Designing a small protein binder for a winged helix-turn-helix regulator

The target was a winged helix-turn-helix transcriptional regulator from Bacteroidota, or possibly one domain of it.

Target sequence: MSNVKFVEPVNDPVKAKNDPVNDQVNDSVKSKILQHLKQNPKANYRELADKTGFSTATIKRHIQELKKMRIIERIGSDKTGYWKIVD

The starting design was a 90-residue helical minibinder: DLSLEEILEEIRKKGDILSSLNDLIDKVYEYLVRNKGVAVPKEYVQRKIRRAYLIAVMNANSYEAQFRIFAREVRKVVKKIIEEAEKQNQ

Co-folded model of the target and the binder:
Amino acid sequence: MSNVKFVEPVNDPVKAKNDPVNDQVNDSVKSKILQHLKQNPKANYRELADKTGFSTATIKRHIQELKKMRIIERIGSDKTGYWKIVD
Amino acid sequence: DLSLEEILEEIRKKGDILSSLNDLIDKVYEYLVRNKGVAVPKEYVQRKIRRAYLIAVMNANSYEAQFRIFAREVRKVVKKIIEEAEKQNQ
Repeated sequence: MSNVKFVEPVNDPVKAKNDPVNDQVNDSVKSKILQHLKQNPKANYRELADKTGFSTATIKRHIQELKKMRIIERIGSDKTGYWKIVD
Repeated sequence: DLSLEEILEEIRKKGDILSSLNDLIDKVYEYLVRNKGVAVPKEYVQRKIRRAYLIAVMNANSYEAQFRIFAREVRKVVKKIIEEAEKQNQ
């Protein structure tokens, strides 16, 4: 039988059923994006990536999710507008 | 016909507040209209629940903590809507 031994440790997996690592990372990305947009509503994807430490692809994906759910809204053009956060 | 706490628990189990937000908005709106008789614009409920999400995500870093804040803010919104409707009916 085998059990052998086995891995250890992995531990308990995971409480994570309640807070998986992936979900915590997603929550942290949106939180950082929103905090920076509150301070600089004109930030573009590259500025957000630089300030948050995430890739521009990650920033773009989370911005689109926030926009789809109307937590933020693009006011004006892509070049000269800004992000409005829901009041 | 679910209570507000049953609605919140269904959303908690899904593990992601943002992806469930429109479903929650619909259920909270119907709860207010059908079960409490409140005539409130759906857009007002949408805005207040989106605001509850914003407060939650900016004030906590884990899903569990974010959901606790979110649910607290949703309960406050519902309570205020019902109280304002009751004042205007006398």

The site spanned two target helices, one carrying K30, S31, L34 and Q35 and the other E65, L66 and M69, together with the loop residues R70, I71 and D87 and the strand residue I85. The binder met it with L18 from its second helix and R50, R51, Y53, L54, V57 and M58 from its third.

All structures and binding outcomes here were computed, and none was measured. Each mutant was made from, and compared with, the best design so far, called the parent. Changes always refer to binder positions.

The first mutant changed R to K at position 51, and binding was predicted to be about the same. R51 had rested against target D87, whereas the lysine only grazed V86 and D87 in a shifted pose. The positive charge was conserved, and the closer contact seemed dispensable. The starting design remained the parent.

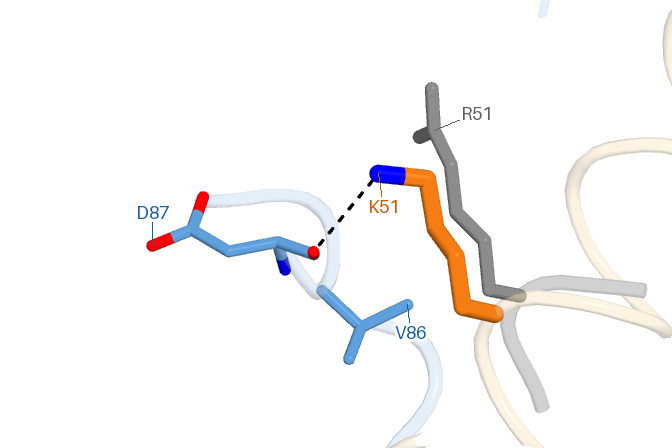
R to K at position 51 near target V86 and D87, with the old side chain gray, the new one orange and target residues blue. These views use one predicted model apiece and draw its polar contacts as dashes; only those that persist from model to model count as bonds in the text.

Changing L to I at position 54 and V to A at position 57 was predicted to benefit binding. The pose shifted, and residue 54 traded target L34 for I71 while keeping I85. The smaller A57 retained a backbone hydrogen bond to target S31 and added one to Q35. Binder M58 and A60 gained backbone hydrogen bonds to Q35 and S31, respectively, and binder Y63 settled against target D27. Less bulk may have let the helix sit closer, though neither change could be credited alone. This mutant became the parent.

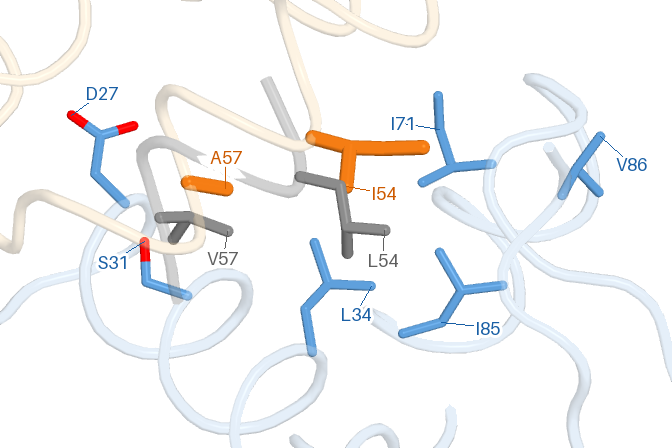
L to I at position 54 and V to A at position 57, with target S31, L34, I71 and I85.

With I to Y at position 54 and M to N at position 58, predicted binding went sharply down, and no reliable complex emerged. I54 had lain against target I71 and I85, and M58 against L34, Q35 and K38. Tyrosine may have crowded the first spot, or the short, polar asparagine may have left the second uncovered.

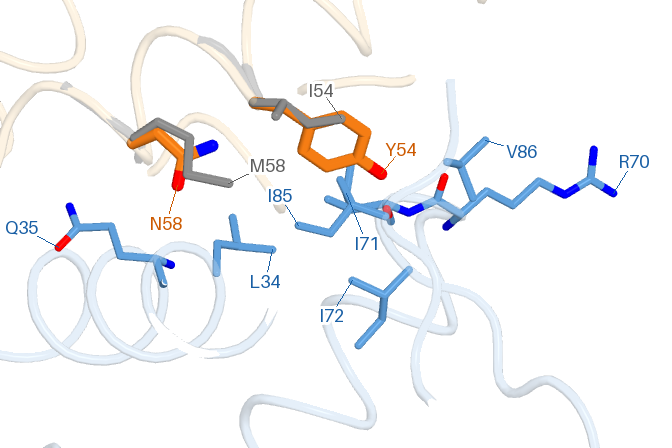
I to Y at position 54 and M to N at position 58, overlaid on the parent's pose near target L34, Q35, I71 and I85.

The mutant with L to Q at position 18 and Y to W at position 63, in the fourth helix, declined steeply in computed affinity. It could not be placed confidently on the target. L18 had touched target K30, E65, L66, M69 and I71, a largely nonpolar surface when the carbon stems of the charged residues are included. A polar amide probably suited this poorly, but replacing Y63 beside target D27 could also have mattered.

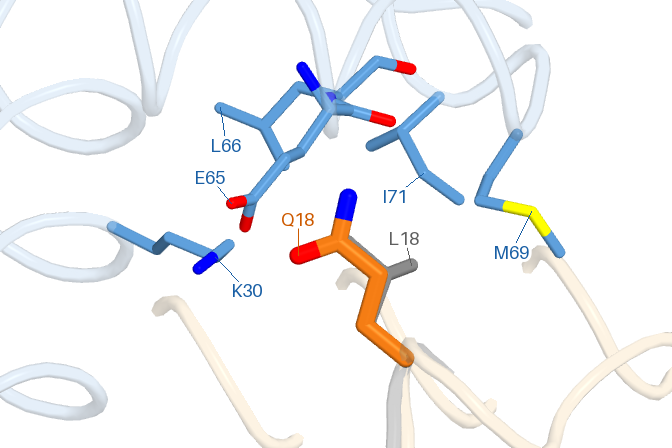
L to Q at position 18, overlaid on the parent's pose near target K30, E65, L66, M69 and I71.

A mutant combining M to R at position 58 with R to K at position 68 lost predicted affinity. R58 kept the methionine's contacts and added a hydrogen bond to the backbone of target L34, but it brought a positive charge close to K38. The bonds from binder A57 to Q35 and binder Q66 to S31 disappeared. Residue 68 had no lasting target contact in either form, so charge repulsion at 58 was the likelier cause.

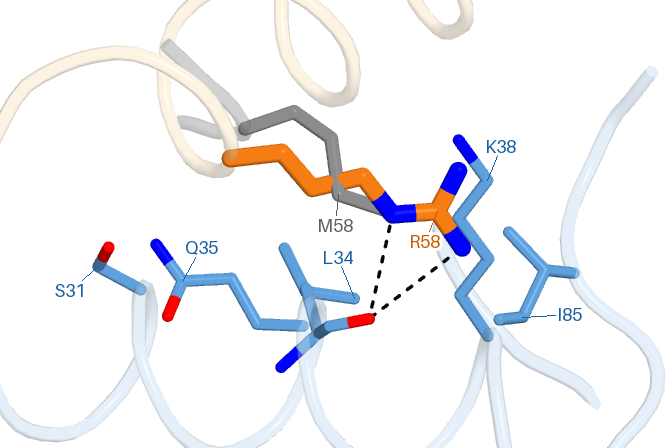
M to R at position 58, with target L34, Q35 and K38.

For M to N at position 58 with Q to H at position 66, the prediction was much weaker binding. N58 scarcely reached target L34, Q35 and K38, while H66 preserved the hydrogen bond to S31 and added contact with D27. Binder I17 and Y53 also bonded to D27, though A60 lost its bond to S31. The loss of nonpolar cover at 58 was a plausible explanation, but it was not tested separately.

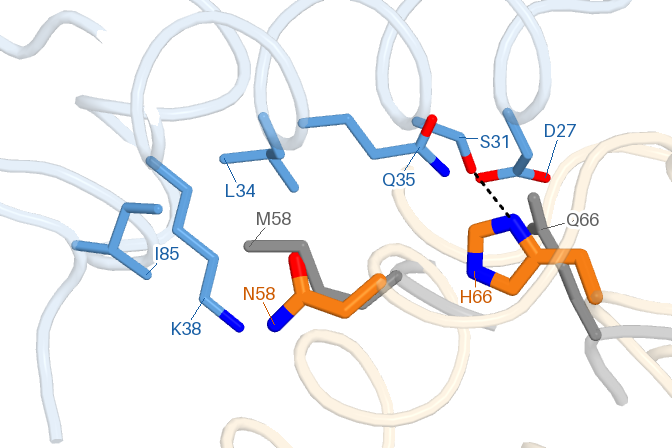
M to N at position 58 and Q to H at position 66, with target D27, S31, L34, Q35 and K38.

Changing L to H at position 18 and A to D at position 60 was very harmful to modelled binding. No convincing pose remained. Histidine put polar atoms where leucine had met target L66, M69 and I71, and aspartate added a charge to the loop whose backbone had bonded to S31. Either could have been responsible.

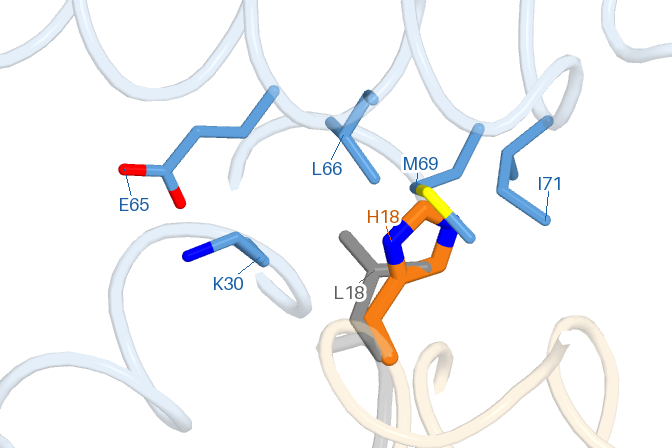
L to H at position 18, overlaid on the parent's pose near target K30, E65, L66, M69 and I71.

With S to Y at position 62 and Q to Y at position 66, predicted binding fell. S62 had only brushed target D27, and Y62 found no steady partner. Y66 leaned on D27 but gave up the hydrogen bond to S31, and binder M58 lost its backbone bond to Q35. The rings apparently offered too little in exchange along this polar edge.

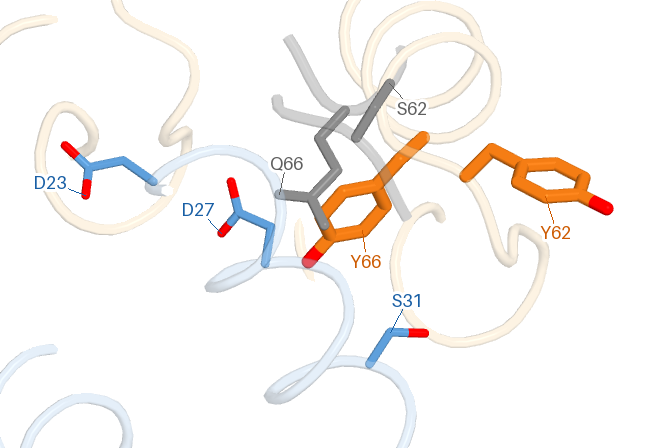
S to Y at position 62 and Q to Y at position 66, with target D23, D27 and S31.

Changing A to Q at position 65 lowered the computed affinity. Neither residue made steady contact with the target. Elsewhere, binder A60 lost its bond to S31 and binder N22 gained contact with M69, but the contacts gave no clear explanation.

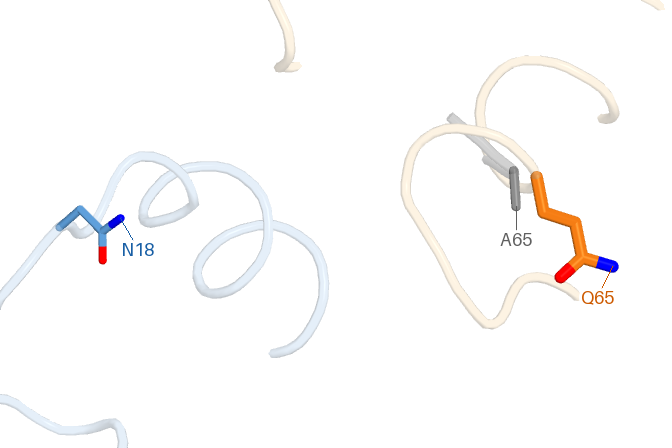
A to Q at position 65, with target N18.

The mutant with I to W at position 54 lost a great deal of predicted affinity and had no dependable pose. Here the change stood alone. Tryptophan is hydrophobic like isoleucine, so the likely problem was fitting its large, rigid rings against target I71 and I85. The earlier tyrosine may have met the same limit.

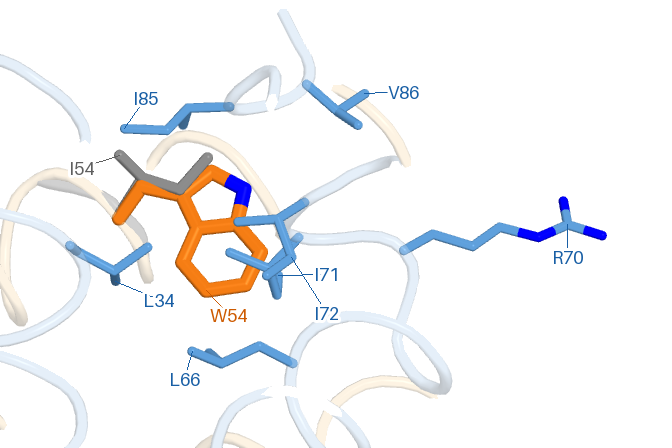
I to W at position 54, overlaid on the parent's pose near target L34, L66, I71 and I85.

For A to K at position 57 with M to F at position 58, binding was predicted to weaken greatly. The model found no confident arrangement. A57 had sat close enough for backbone hydrogen bonds to target S31 and Q35, and M58 had fitted a flexible chain against L34, Q35 and K38. Either the long lysine or the stiff ring could have disrupted that fit.

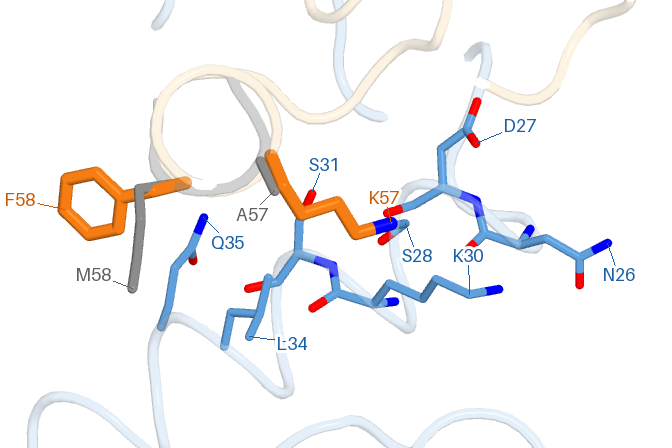
A to K at position 57 and M to F at position 58, overlaid on the parent's pose near target K30, S31, L34 and Q35.

On its own, A to K at position 57 was severely harmful to predicted binding, again leaving no reliable pose. Lysine was therefore enough to account for the preceding result, and the effect of phenylalanine remained unknown. There was probably too little room beside target S31, and the positive charge of nearby K30 may have added to the cost.

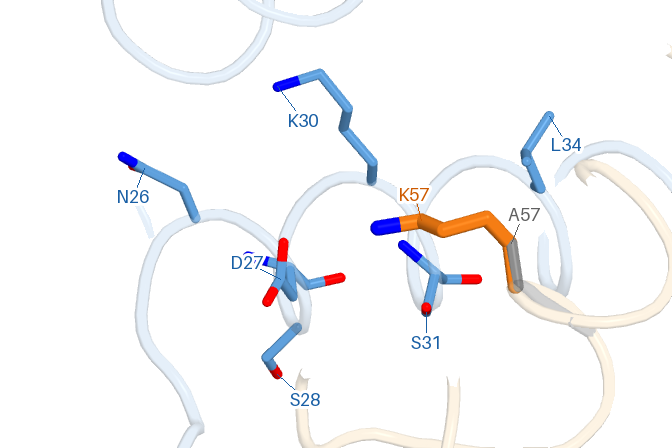
A to K at position 57, overlaid on the parent's pose near target D27, K30, S31 and L34.

With N to S at position 22 and Y to E at position 63, computed binding dropped far below the parent's. Residue 22 only skimmed target M69 in both forms. Y63 had lain against target D27 and made a backbone hydrogen bond to it, whereas E63 merely grazed V25. Binder A60 also lost its bond to S31. Repulsion between glutamate and D27 was a reasonable suspect.

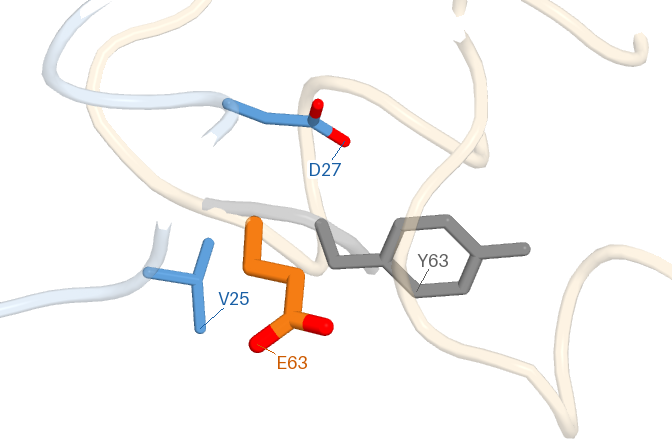
Y to E at position 63, with target V25 and D27.

The mutant with L to Y at position 21 and Q to L at position 66 declined in modelled affinity. Y21 made fuller contact with target M69, while binder L66 touched D27 but could not hydrogen-bond to S31 through its side chain. Binder G15 and D16 found new contacts around target D23 to N26, yet L18 came away from target E65, L66 and M69. New peripheral contacts apparently did not repay losses at the center.

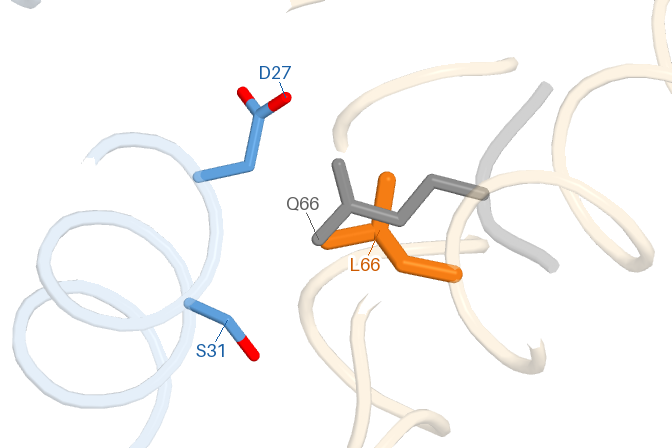
Q to L at position 66, with target D27 and S31.

The mutant with Y to D at position 53 lost much of its predicted affinity, and its placement became uncertain. Y53 had covered target I71. Aspartate is too short to replace that ring, and burying its charge against a nonpolar surface would be costly.

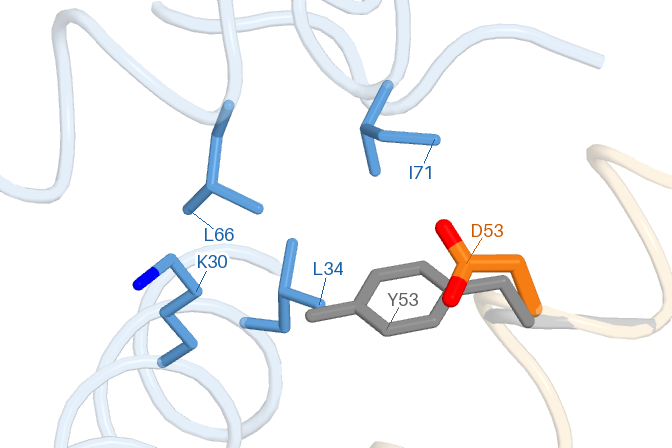
Y to D at position 53, overlaid on the parent's pose near target K30, L34, L66 and I71.

For L to F at position 18, the prediction was improved binding. F18 kept target K30, E65, L66 and M69 but let go of I71. As the pose shifted, binder L21 and N22 closed onto M69 and A57 nestled against S31. Backbone hydrogen bonds from A57 and A60 to S31, and from M58 to Q35, were lost, suggesting that better nonpolar packing outweighed them. This mutant became the parent.

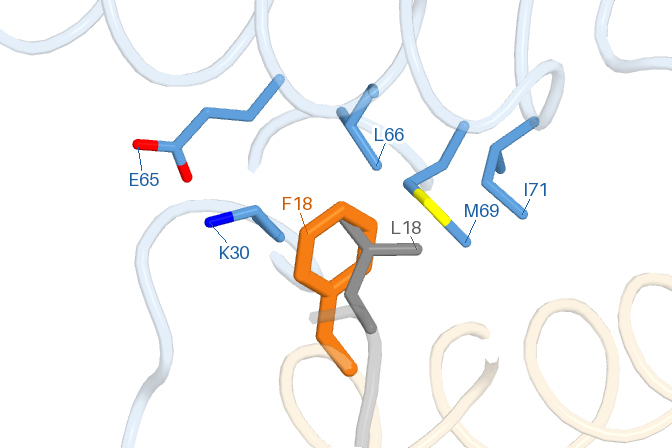
L to F at position 18, with target K30, E65, L66, M69 and I71.

Changing R to W at position 50 and N to Y at position 61 was predicted to harm binding badly. No trustworthy complex was obtained. R50 had lain along target R70 and I71, despite sharing the charge of R70, and N61 had hydrogen-bonded to Q35 from a loop. Bulky rings might have disturbed either contact.

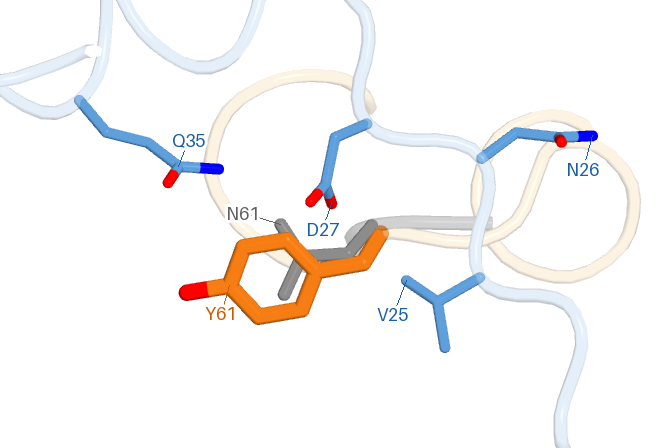
N to Y at position 61, overlaid on the parent's pose near target V25, N26, D27 and Q35.

With E to F at position 43 and R to Y at position 50, predicted binding was far lower. Residue 43 had no steady target contact before or after. Y50 removed the like-charge pairing, touched target M69 and I71 and bonded to the M69 backbone, but it lost contact with R70. Arginine's flexible stem may have fitted better, or F43 may have unsettled the binder itself. The contacts did not resolve this.

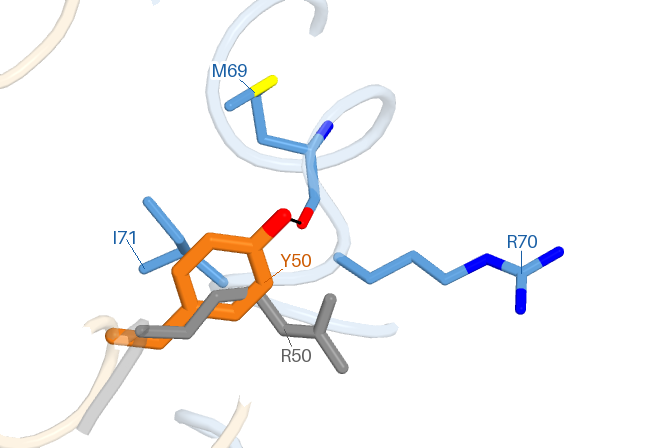
R to Y at position 50, with target M69, R70 and I71.

The mutant with N to I at position 22 and M to L at position 58 rose in computed affinity. The partners stayed the same, with I22 against target M69 and L58 against L34, Q35 and K38. Isoleucine plausibly matched the methionine better than a polar amide did, and leucine kept position 58 nonpolar with less flexibility. Their contributions were not separated, and both changes were kept.

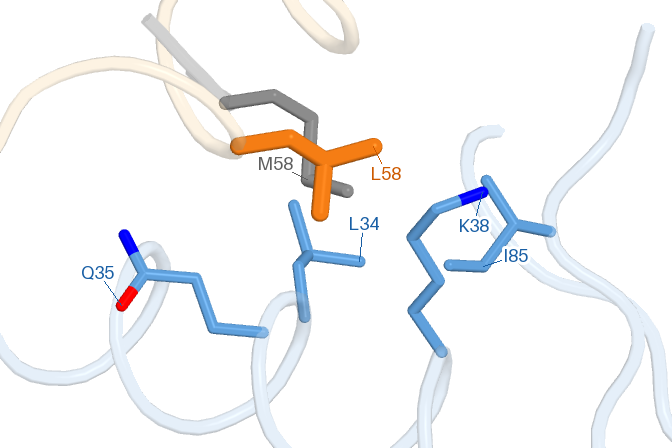
M to L at position 58, with target L34, Q35, K38 and I85.

That mutant was the best design overall, with a confidently modelled interface and predicted binding far stronger than at the start. It carried F18, I22, I54, A57 and L58.

Final sequence: DLSLEEILEEIRKKGDIFSSLIDLIDKVYEYLVRNKGVAVPKEYVQRKIRRAYIIAALNANSYEAQFRIFAREVRKVVKKIIEEAEKQNQ

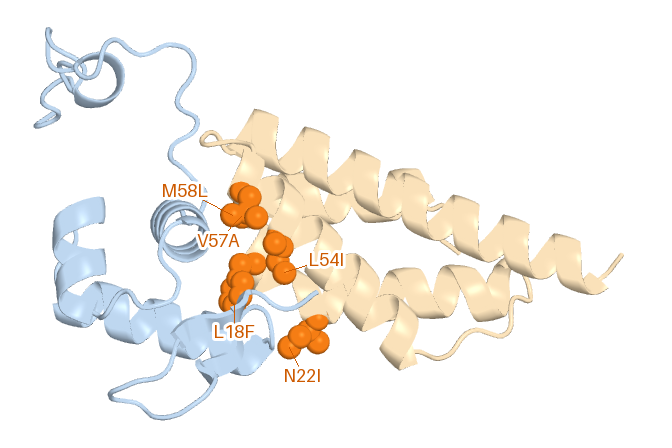
The final complex, with the target pale blue, the binder pale orange and side chains that differ from the start as orange spheres.

For this target, the predictions favored well-fitted nonpolar side chains on two binder helices. On the second helix, F18 covered target K30, E65, L66 and M69, with L21 and I22 also on M69. On the third, the favored arrangement was a ring at 53 against I71, a medium aliphatic residue at 54 against I71 and I85, a small residue at 57 beside S31, and leucine at 58 against L34, Q35 and K38. Around these, the best design kept R50 along R70 and I71, and N61 and Q66 as hydrogen-bonding partners for Q35 and S31.

The clearest things to avoid were tryptophan at 54, lysine at 57 and aspartate at 53, each tested alone. Glutamine at 65 was also disfavored, for unclear reasons. Paired changes argued more tentatively against polar residues at 18 or 58, rings at 50, and like charges beside target K38 or D27. Extra hydrogen bonds at the rim did not reliably improve predicted binding, and the predictions favored fitting the nonpolar center first.